# Side-chain preferences of a minibinder against a Thermoprotei ATP-binding cassette protein

The binder covered a largely hydrophobic helical face, edged by loops and charged residues, on an ATP-binding cassette domain-containing protein from Thermoprotei. All structures and effects on binding described here came from calculation rather than experiment.

Target sequence: MPRFRGAILSIEFVDLYAGYRRGDYVLKGINVRINNNTIILGPNGSGKTTLMRVVLGITVSKKGKILIDGLDVDSVRGLPGLVAANLPEIVVSSRLPVKHVASYYLDILGGDYEYFRDLVGRLGGAEVLEKRLHELSAGLRKIVLNAIALATKAKYVLLDEPFENLDPARRVAMLKEILGVRGIKVMDTHVTWLLKALPDWDTYLMVEGSIYGPLKPGELEELKVSRELVRDVRITIKLKTGDVYLSKLSGTPLTSLESLDKLYEVLAWRY

Starting binder, 74 residues: MMISERLERLLDRLMAKEEPNPDDFVHLLRLALYPVGDEDLIARLQERIAAAPGLTPEQKAEVAERFAEIRRRH

Co-folded model of the target and the binder:
């Protein structure tokens, strides 16, 4: 059993570049230390899913370092109970019923199948366990993938868009389940409502392969986004199309964007 | 216990089923790709599946072909 005491308790990215083709990096110099529950907020295409994938080894190329509790990620990849994720690449495309997919996965990771079964039953219904993943709606598939990740009881749980395709009642129930498991949760999303729900979490902004922060949700709620350079700029976001500034003084309130996908529309609108 | 040892033990259980199912073995190989990604482990698991007494030659070929397709899609 690896020792978690006596090492830095974090996931740390050190000058990380990562992508799916040689020389074409989606992640571009990531320097971040995650040691608490975290939201990674960014538009689709910003690299947030890639950040989680690289931790699980699902990228073609990488340079820089990823340290989990101070140890190189590649040296701890075979340890159960350290990192889990809701990424479909791990379990999707199986012809097996959900119950077998989850049972085998949780067995090798040292997870809790009964927790998985109960969660799926409460949010999706017991019949989901007998179906195959491709037979499920997008929302039910998300519930299954989230439940598998949570049931691992891993020290770090990486959740890519955990509320996508869920109706409002299921979003509330799923958030309660996420908050109820131990471990550090790292959630990525493009929607801003989580900021109000999770005021004590650390938040990073991710745009065009770069990361900014950390900020608390309360700090983000006060910031406005603009092409106009004003005094007291808090964060300068460097885009291919030119710099964008976050300040309390000028522009569109960042949290007024229901989805960060709208960021580019607002920045194109100067009138 | 390491994930590689757990995968080997899972394979033991799948091979012990009265009617072994090719879908189980394809899925086991998929699990070896992402949590671990150890090519020596994958090769050992493939050898053990190829020697499995409960699978017909046609089923063994099916497992090998389906896993090769999964690897090509990466």
């Amino acid at each position: 059993m690896p020792r978690f005491r006596g090492a830095i308790l974090s996931i740390e990215f050190v000058d990380l570049y990562a992508g799916y083709r040689r020389g074409d990096y989606v992640l571009k110099g990531i320097n971040v230390r995650i040691n608490n529950n975290t939201i990674i907020l960014g538009p689709n295409g910003s690299g947030k899913t890639t950040l989680m994938r690289v931790v699980l080894g699902i990228t073609v190329s990488k340079k820089g370092k990823i340290l989990i509790d101070g140890l190189d990620v590649d040296s701890v990849r075979g340890l159960p109970g350290l990192v889990a994720a809701n990424l479909p690449e791990i379990v999707v495309s199986s012809r097996l019923p959900v119950k077998h997919v989850a049972s085998y996965y949780l067995d090798i990771l040292g997870g809790d199948y009964e927790y998985f079964r109960d969660l799926v039953g409460r949010l999706g219904g017991a019949e989901v366990l007998e179906k195959r993943l491709h037979e499920l709606s997008a929302g039910l598939r998300k519930i299954v993938l989230n439940a598998i990740a949570l049931a691992t009881k891993a020290k770090y749980v990486l959740l890519d868009e955990p509320f996508e395709n869920l109706d409002p009642a299921r979003r509330v129930a799923m958030l309660k389940e996420i908050l109820g498991v131990r471990g550090i949760k790292v959630m990525d999303t493009h929607v801003t409502w989580l900021l109000k729900a999770l005021p004590d979490w650390d938040t990073y902004l991710m745009v065009e392969g770069s990361i900014y922060g950390p900020l608390k949700p309360g700090e983000l709620e006060e910031l406005k986004v603009s092409r106009e350079l004003v005094r007291d700029v808090r964060i300068t976001i460097k885009l291919k199309t030119g710099d964008v500034y976050l300040s309390k003084l000028s522009g569109t309130p960042l949290t007024s964007l229901e989805s960060l996908d709208k960021l580019y529309e607002v920045l194109a609108w100067r009138y | 216990m390491m994930i590689s040892e757990r995968l080997e033990r899972l394979l033991d259980r799948l091979m012990a089923k009265e009617e072994p199912n090719p879908d189980d073995f394809v899925h086991l190989l998929r699990l070896a790709l992402y949590p671990v990604g150890d090519e020596d482990l994958i090769a050992r698991l493939q050898e053990r599946i190829a020697a499995a007494p409960g699978l017909t030659p046609e089923q063994k070929a099916e497992v090998a072909e389906r896993f090769a397709e999964i690897r090509r899609r990466h």

The target helix carrying V101, Y104, Y105, D107 and I108 lay between the G78–P80 loop and the E89–L96 stretch. The binder met it mainly with its first two helices. Each design was made from, and compared with, the current lead, initially the starting binder. All mutations were in the binder.

## 1. D23V and Y34G

Together, D23V and Y34G were predicted to be severely damaging. In the binder's second helix, D23 had rested against target R95 and L96, and Y34 against I58. The variant could not be placed reliably on the target. Glycine removes the ring and tends to loosen helices, but its share of the damage was not isolated.

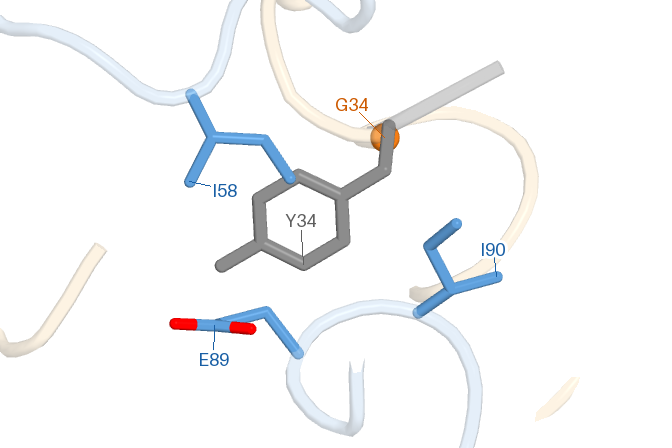
Y34G, laid onto the earlier pose, near target I58, E89 and I90, with the old side chain gray, the new one orange and target residues blue. In every panel, a dashed line is a polar contact in that particular model; a bond that most other predictions lack is treated as absent in the text.

## 2. V36A and R66E

V36A with R66E was predicted to be tolerated, leaving the current lead in place. Position 36 only grazed target R77 with either side chain. In the fourth helix, E66 replaced a like-charge encounter with target R95 by a salt bridge. The lack of benefit suggested that this charge pairing mattered little.

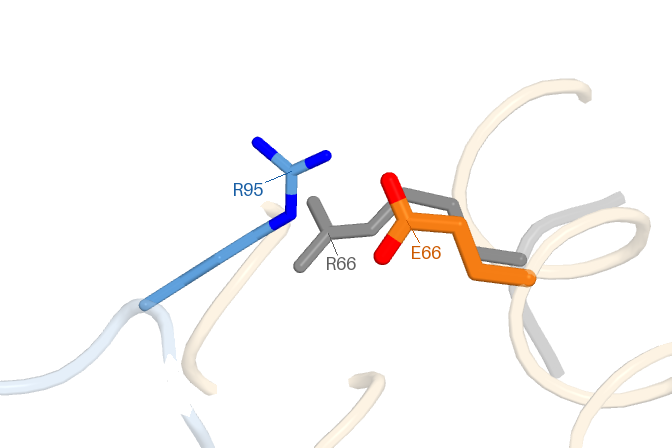
R66E beside target R95.

## 3. M2L and L10Y

Severe damage was predicted for M2L with L10Y. L2 largely lost methionine's packing against target G78 and L79. In the first helix, Y10 kept leucine's contact with Y104, reached I108 and hydrogen-bonded to D107. Binder R6 and E62 also gained polar contacts, but L31 lost I108. The additions may have come at the expense of hydrophobic fit.

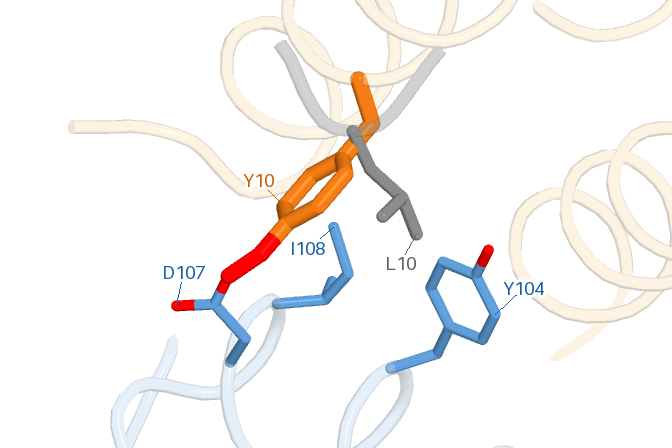
L10Y with target Y104, D107 and I108.

## 4. R6K and E62M

The pairing of R6K and E62M was predicted to be damaging. R6 had lain against target P80 and I108 and hydrogen-bonded to the D107 backbone; lysine, lacking the broad guanidinium group, kept only I108. E62 had merely brushed R95, and M62 made no lasting contact, so position 6 was the likelier cause.

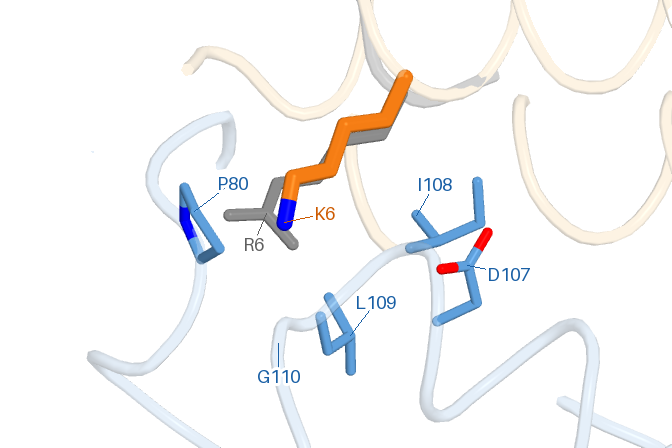
R6K among target P80 and D107–G110.

## 5. L31Y

On its own, L31Y was predicted to be strongly damaging. Like leucine, tyrosine packed against target Y104, Y105 and I108, and it added a hydrogen bond to the V101 backbone. The contacts did not explain the result, though this central site may have suited leucine's shape better than a long, rigid ring.

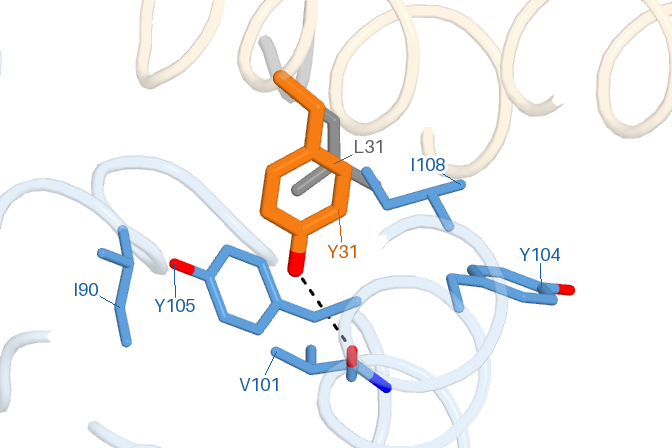
L31Y among target I90, V101, Y104, Y105 and I108.

## 6. D24F and P35G

D24F and P35G were jointly predicted to be damaging. F24 packed against target L96, H100 and Y104 but could not keep aspartate's hydrogen bond to Y104. Position 35 still only skimmed R77, while binder E62 gained a salt bridge to R95. The lost hydrogen bond or glycine's flexibility could have been responsible.

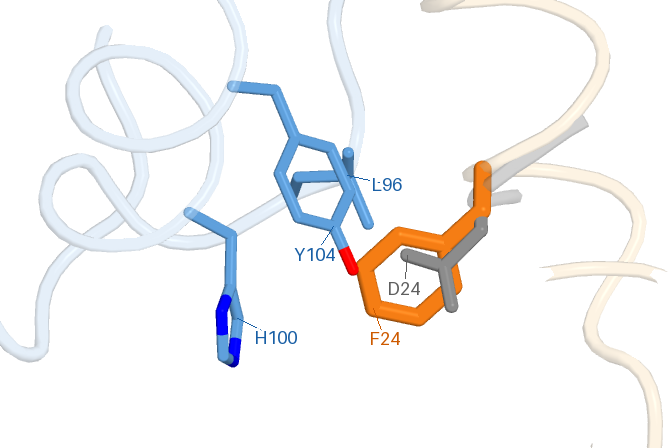
D24F with target L96, H100 and Y104.

## 7. L7E

For L7E, the prediction was one of severe damage. L7, in the first helix, had packed against target I108, and the variant had no dependable binding pose. A carboxylate against isoleucine would probably give up water without finding a polar partner.

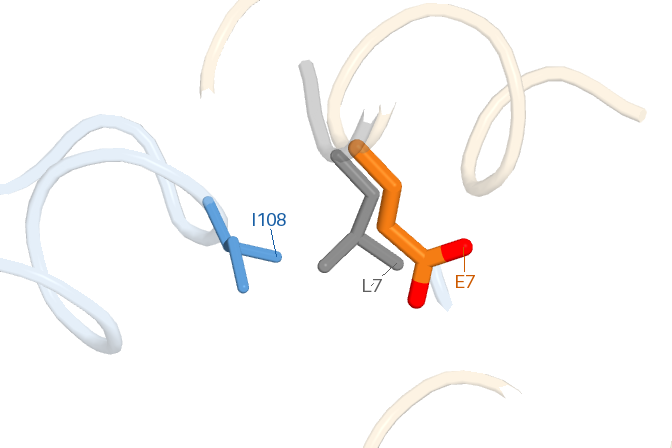
L7E beside target I108.

## 8. M2T and R6L

Combining M2T with R6L was predicted to be highly damaging. No convincing complex emerged. Threonine is shorter than the methionine that had covered target G78 and L79, and leucine cannot supply arginine's hydrogen bond to the D107 backbone. Either change could have unsettled the binder's N-terminal end.

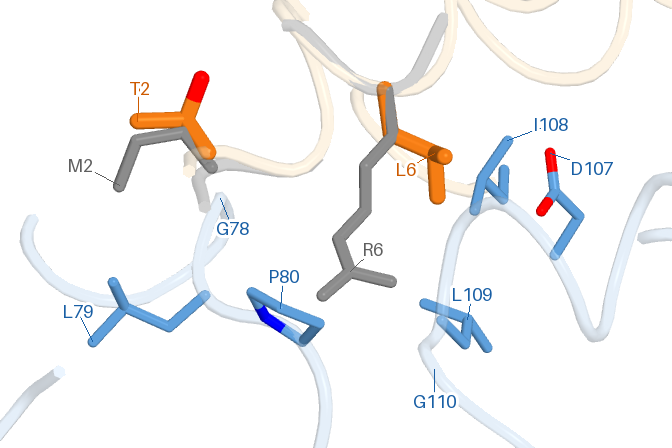
R6L and M2T, laid onto the earlier pose, near target G78–P80 and D107–G110.

## 9. P35N

P35N was predicted to be advantageous, and this design became the current lead. Proline had scarcely reached target R77, whereas asparagine packed against I108. Removing proline also restores a backbone NH, so the second helix may have adopted a more favorable shape.

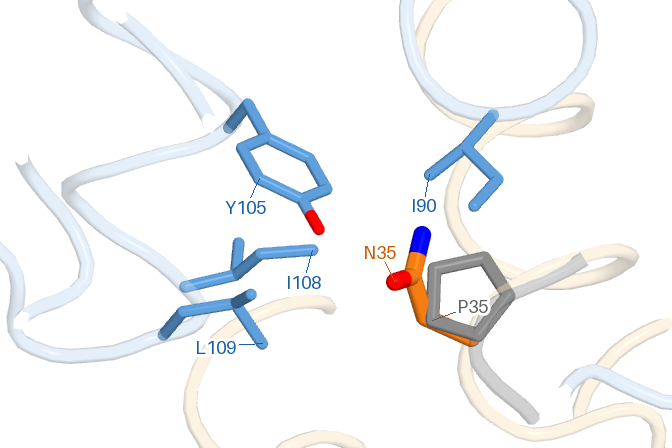
P35N near target I90, Y105, I108 and L109.

## 10. M2F and D24G

Introducing M2F and D24G was predicted to be damaging. F2 kept target L79 but lost G78. G24 gave up both packing and hydrogen bonding with Y104, retaining just a glancing contact with L96. As in design 6, the loss of D24 accompanied a decline without being tested alone.

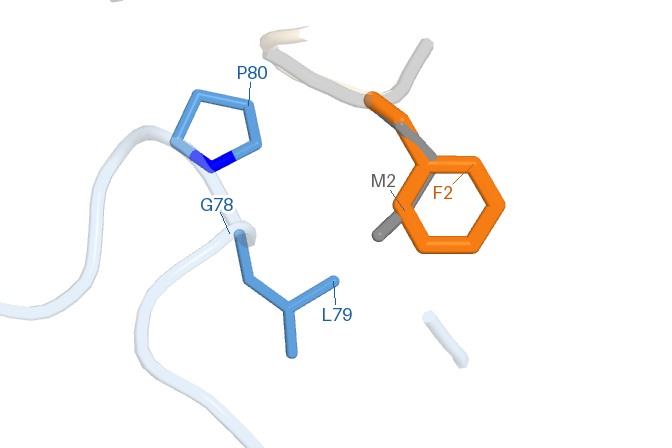
M2F beside target G78, L79 and P80.

## 11. D23L and R30F

Little net change was predicted for D23L with R30F, which were tolerated but not kept. L23 retained target L96 and lost R95. F30 exchanged arginine's hydrogen bonds to the E89 and V92 backbones for packing along E89–S93. Binder H27 gained a hydrogen bond to the V91 backbone, and R66 stopped packing against R95. Nonpolar contact apparently could substitute for polar contact along this stretch.

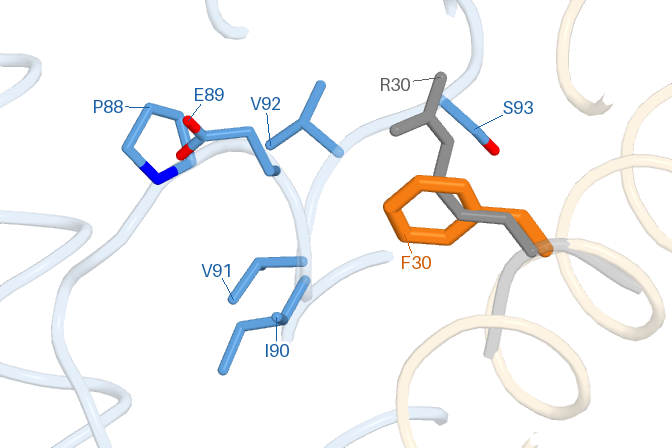
R30F along target P88–S93.

## 12. L14Y and H27I

The double mutation L14Y and H27I was predicted to be damaging. Position 14 packed against target Y104 as before. I27 kept L96, V101 and Y104 but no longer reached S93, and binder K17 lost a hydrogen bond it had made to Y104. Isoleucine may have filled the site less well than a ring, although L14Y could also have contributed.

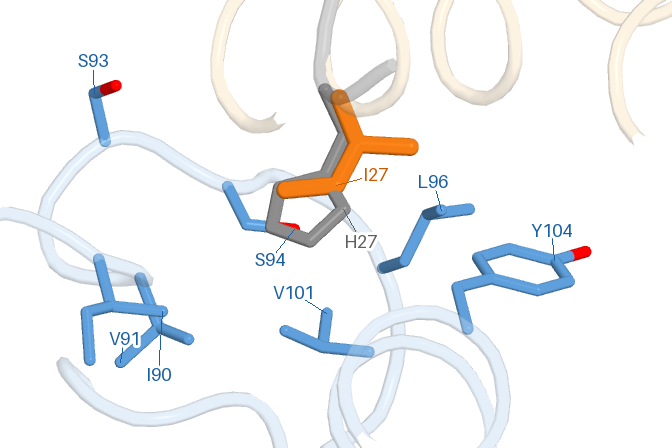
H27I near target V91, S93, L96, V101 and Y104.

## 13. I3R

A heavily damaging effect was predicted for I3R. Arginine preserved the main-chain hydrogen bond with target G78 and the packing on G78–P80 and L109, and added hydrogen bonds to the R77 and L79 backbones. However, it lost I108, while binder K17 and R30 lost their bonds to Y104 and E89, respectively. This nonpolar niche probably accommodated charge poorly.

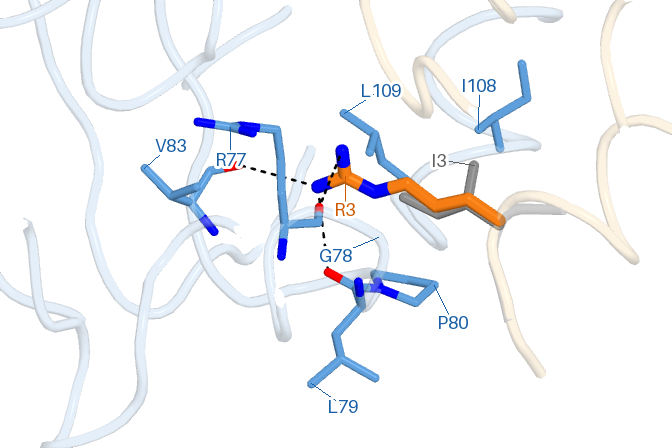
I3R among target R77–P80, I108 and L109.

## 14. L31P

L31P was predicted to be severely damaging. Proline retained target Y105 but lost Y104 and I108, and binder K17 again lost its bond to Y104. New contacts from binder L10 to I108 and H27 to the V101 backbone did not compensate. Proline may also have distorted the helix. With design 5, this suggested a site selective for shape.

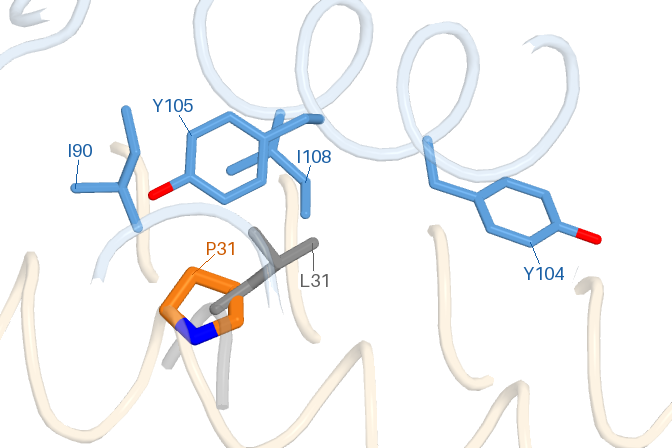
L31P near target I90, Y104, Y105 and I108.

## 15. M1E and H27Y

M1E with H27Y was predicted to be advantageous, and both joined P35N in the current lead. Position 1 remained marginal, just touching target P80. Y27 kept histidine's contacts with S93, L96, V101 and Y104, reached V91 and hydrogen-bonded to the V101 backbone. Binder L10 also gained I108, and D23 formed a salt bridge with R95. The larger, hydroxyl-bearing ring was the likelier source of the gain, though it was not tested separately.

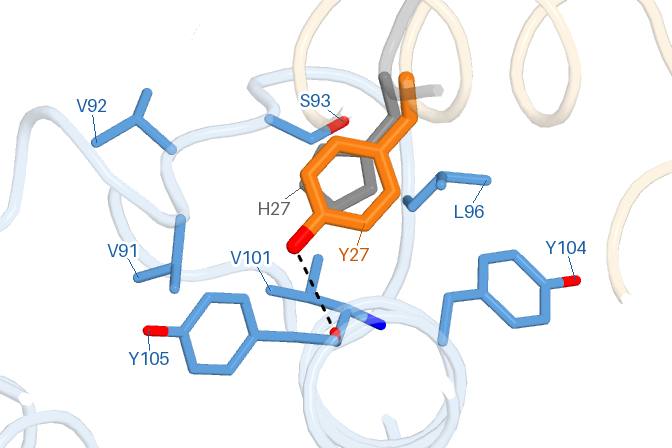
H27Y among target V91, S93, L96, V101 and Y104.

## 16. K17P

The prediction for K17P was that it would be tolerated, and it was not carried forward. K17, in the loop after the first helix, had hydrogen-bonded to target Y104; proline made no persistent contact. That bond therefore seemed dispensable, and an unlikely explanation for the declines in designs 12 to 14.

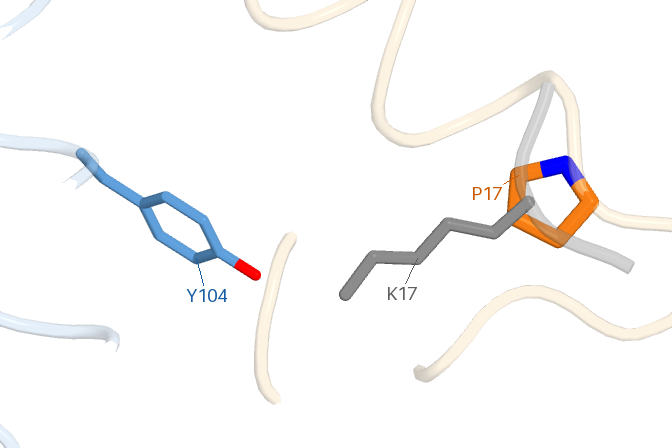
K17P near target Y104.

## 17. R66Q

R66Q was predicted to be tolerated, and the current lead stood. Glutamine still packed against target R95 and replaced the like-charge encounter with a hydrogen bond. Meanwhile, binder L10 lost I108 and D23 lost its salt bridge to R95. As in design 2, relieving the apparent repulsion brought no net gain.

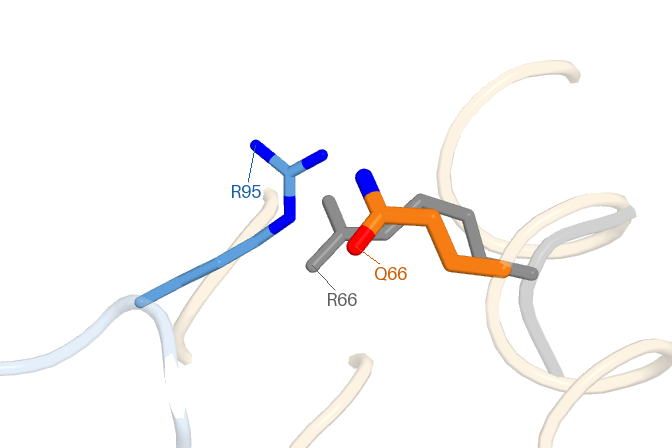
R66Q beside target R95.

## What the target favored

The best design was design 15, carrying M1E, H27Y and P35N. It had a confidently modelled interface and was predicted to be far better than the starting binder. The N35 contact with target I108 did not persist in it, leaving the reason for that mutation's benefit uncertain.

Final sequence: EMISERLERLLDRLMAKEEPNPDDFVYLLRLALYNVGDEDLIARLQERIAAAPGLTPEQKAEVAERFAEIRRRH

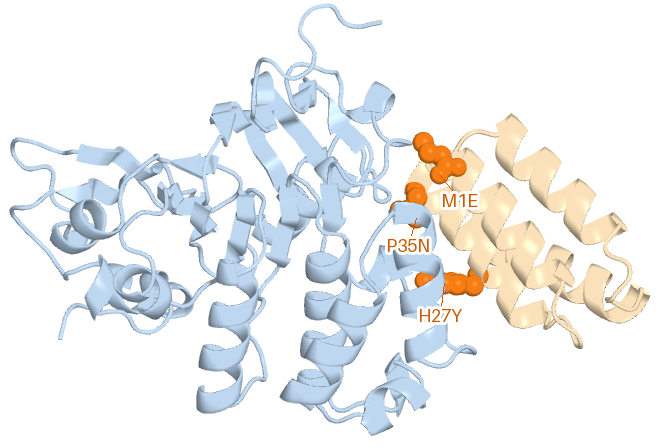
The final complex, with the target pale blue, the binder pale orange and side chains that differ from the start as orange spheres.

The predictions favored aliphatic side chains at binder I3, L7 and L31, covering the target's G78–P80 loop and the face formed by Y104, Y105 and I108. They preferred asparagine to proline at position 35 and, probably, tyrosine at 27, where a ring could pack between V91 and Y104 while bonding to the V101 backbone.

Evidence from paired mutations supported keeping M2 against target G78 and L79, R6 at the D107 backbone, and L10, L14 and the hydrogen-bonding D24 around Y104. Positions 17 and 66 were permissive, as were 23, 30 and 36 in the tolerated pairs.

Above all, the predictions argued against charge at positions 3 and 7 and against tyrosine or proline at 31. They did not favor adding hydrogen bonds at the cost of a well-fitted hydrophobic side chain.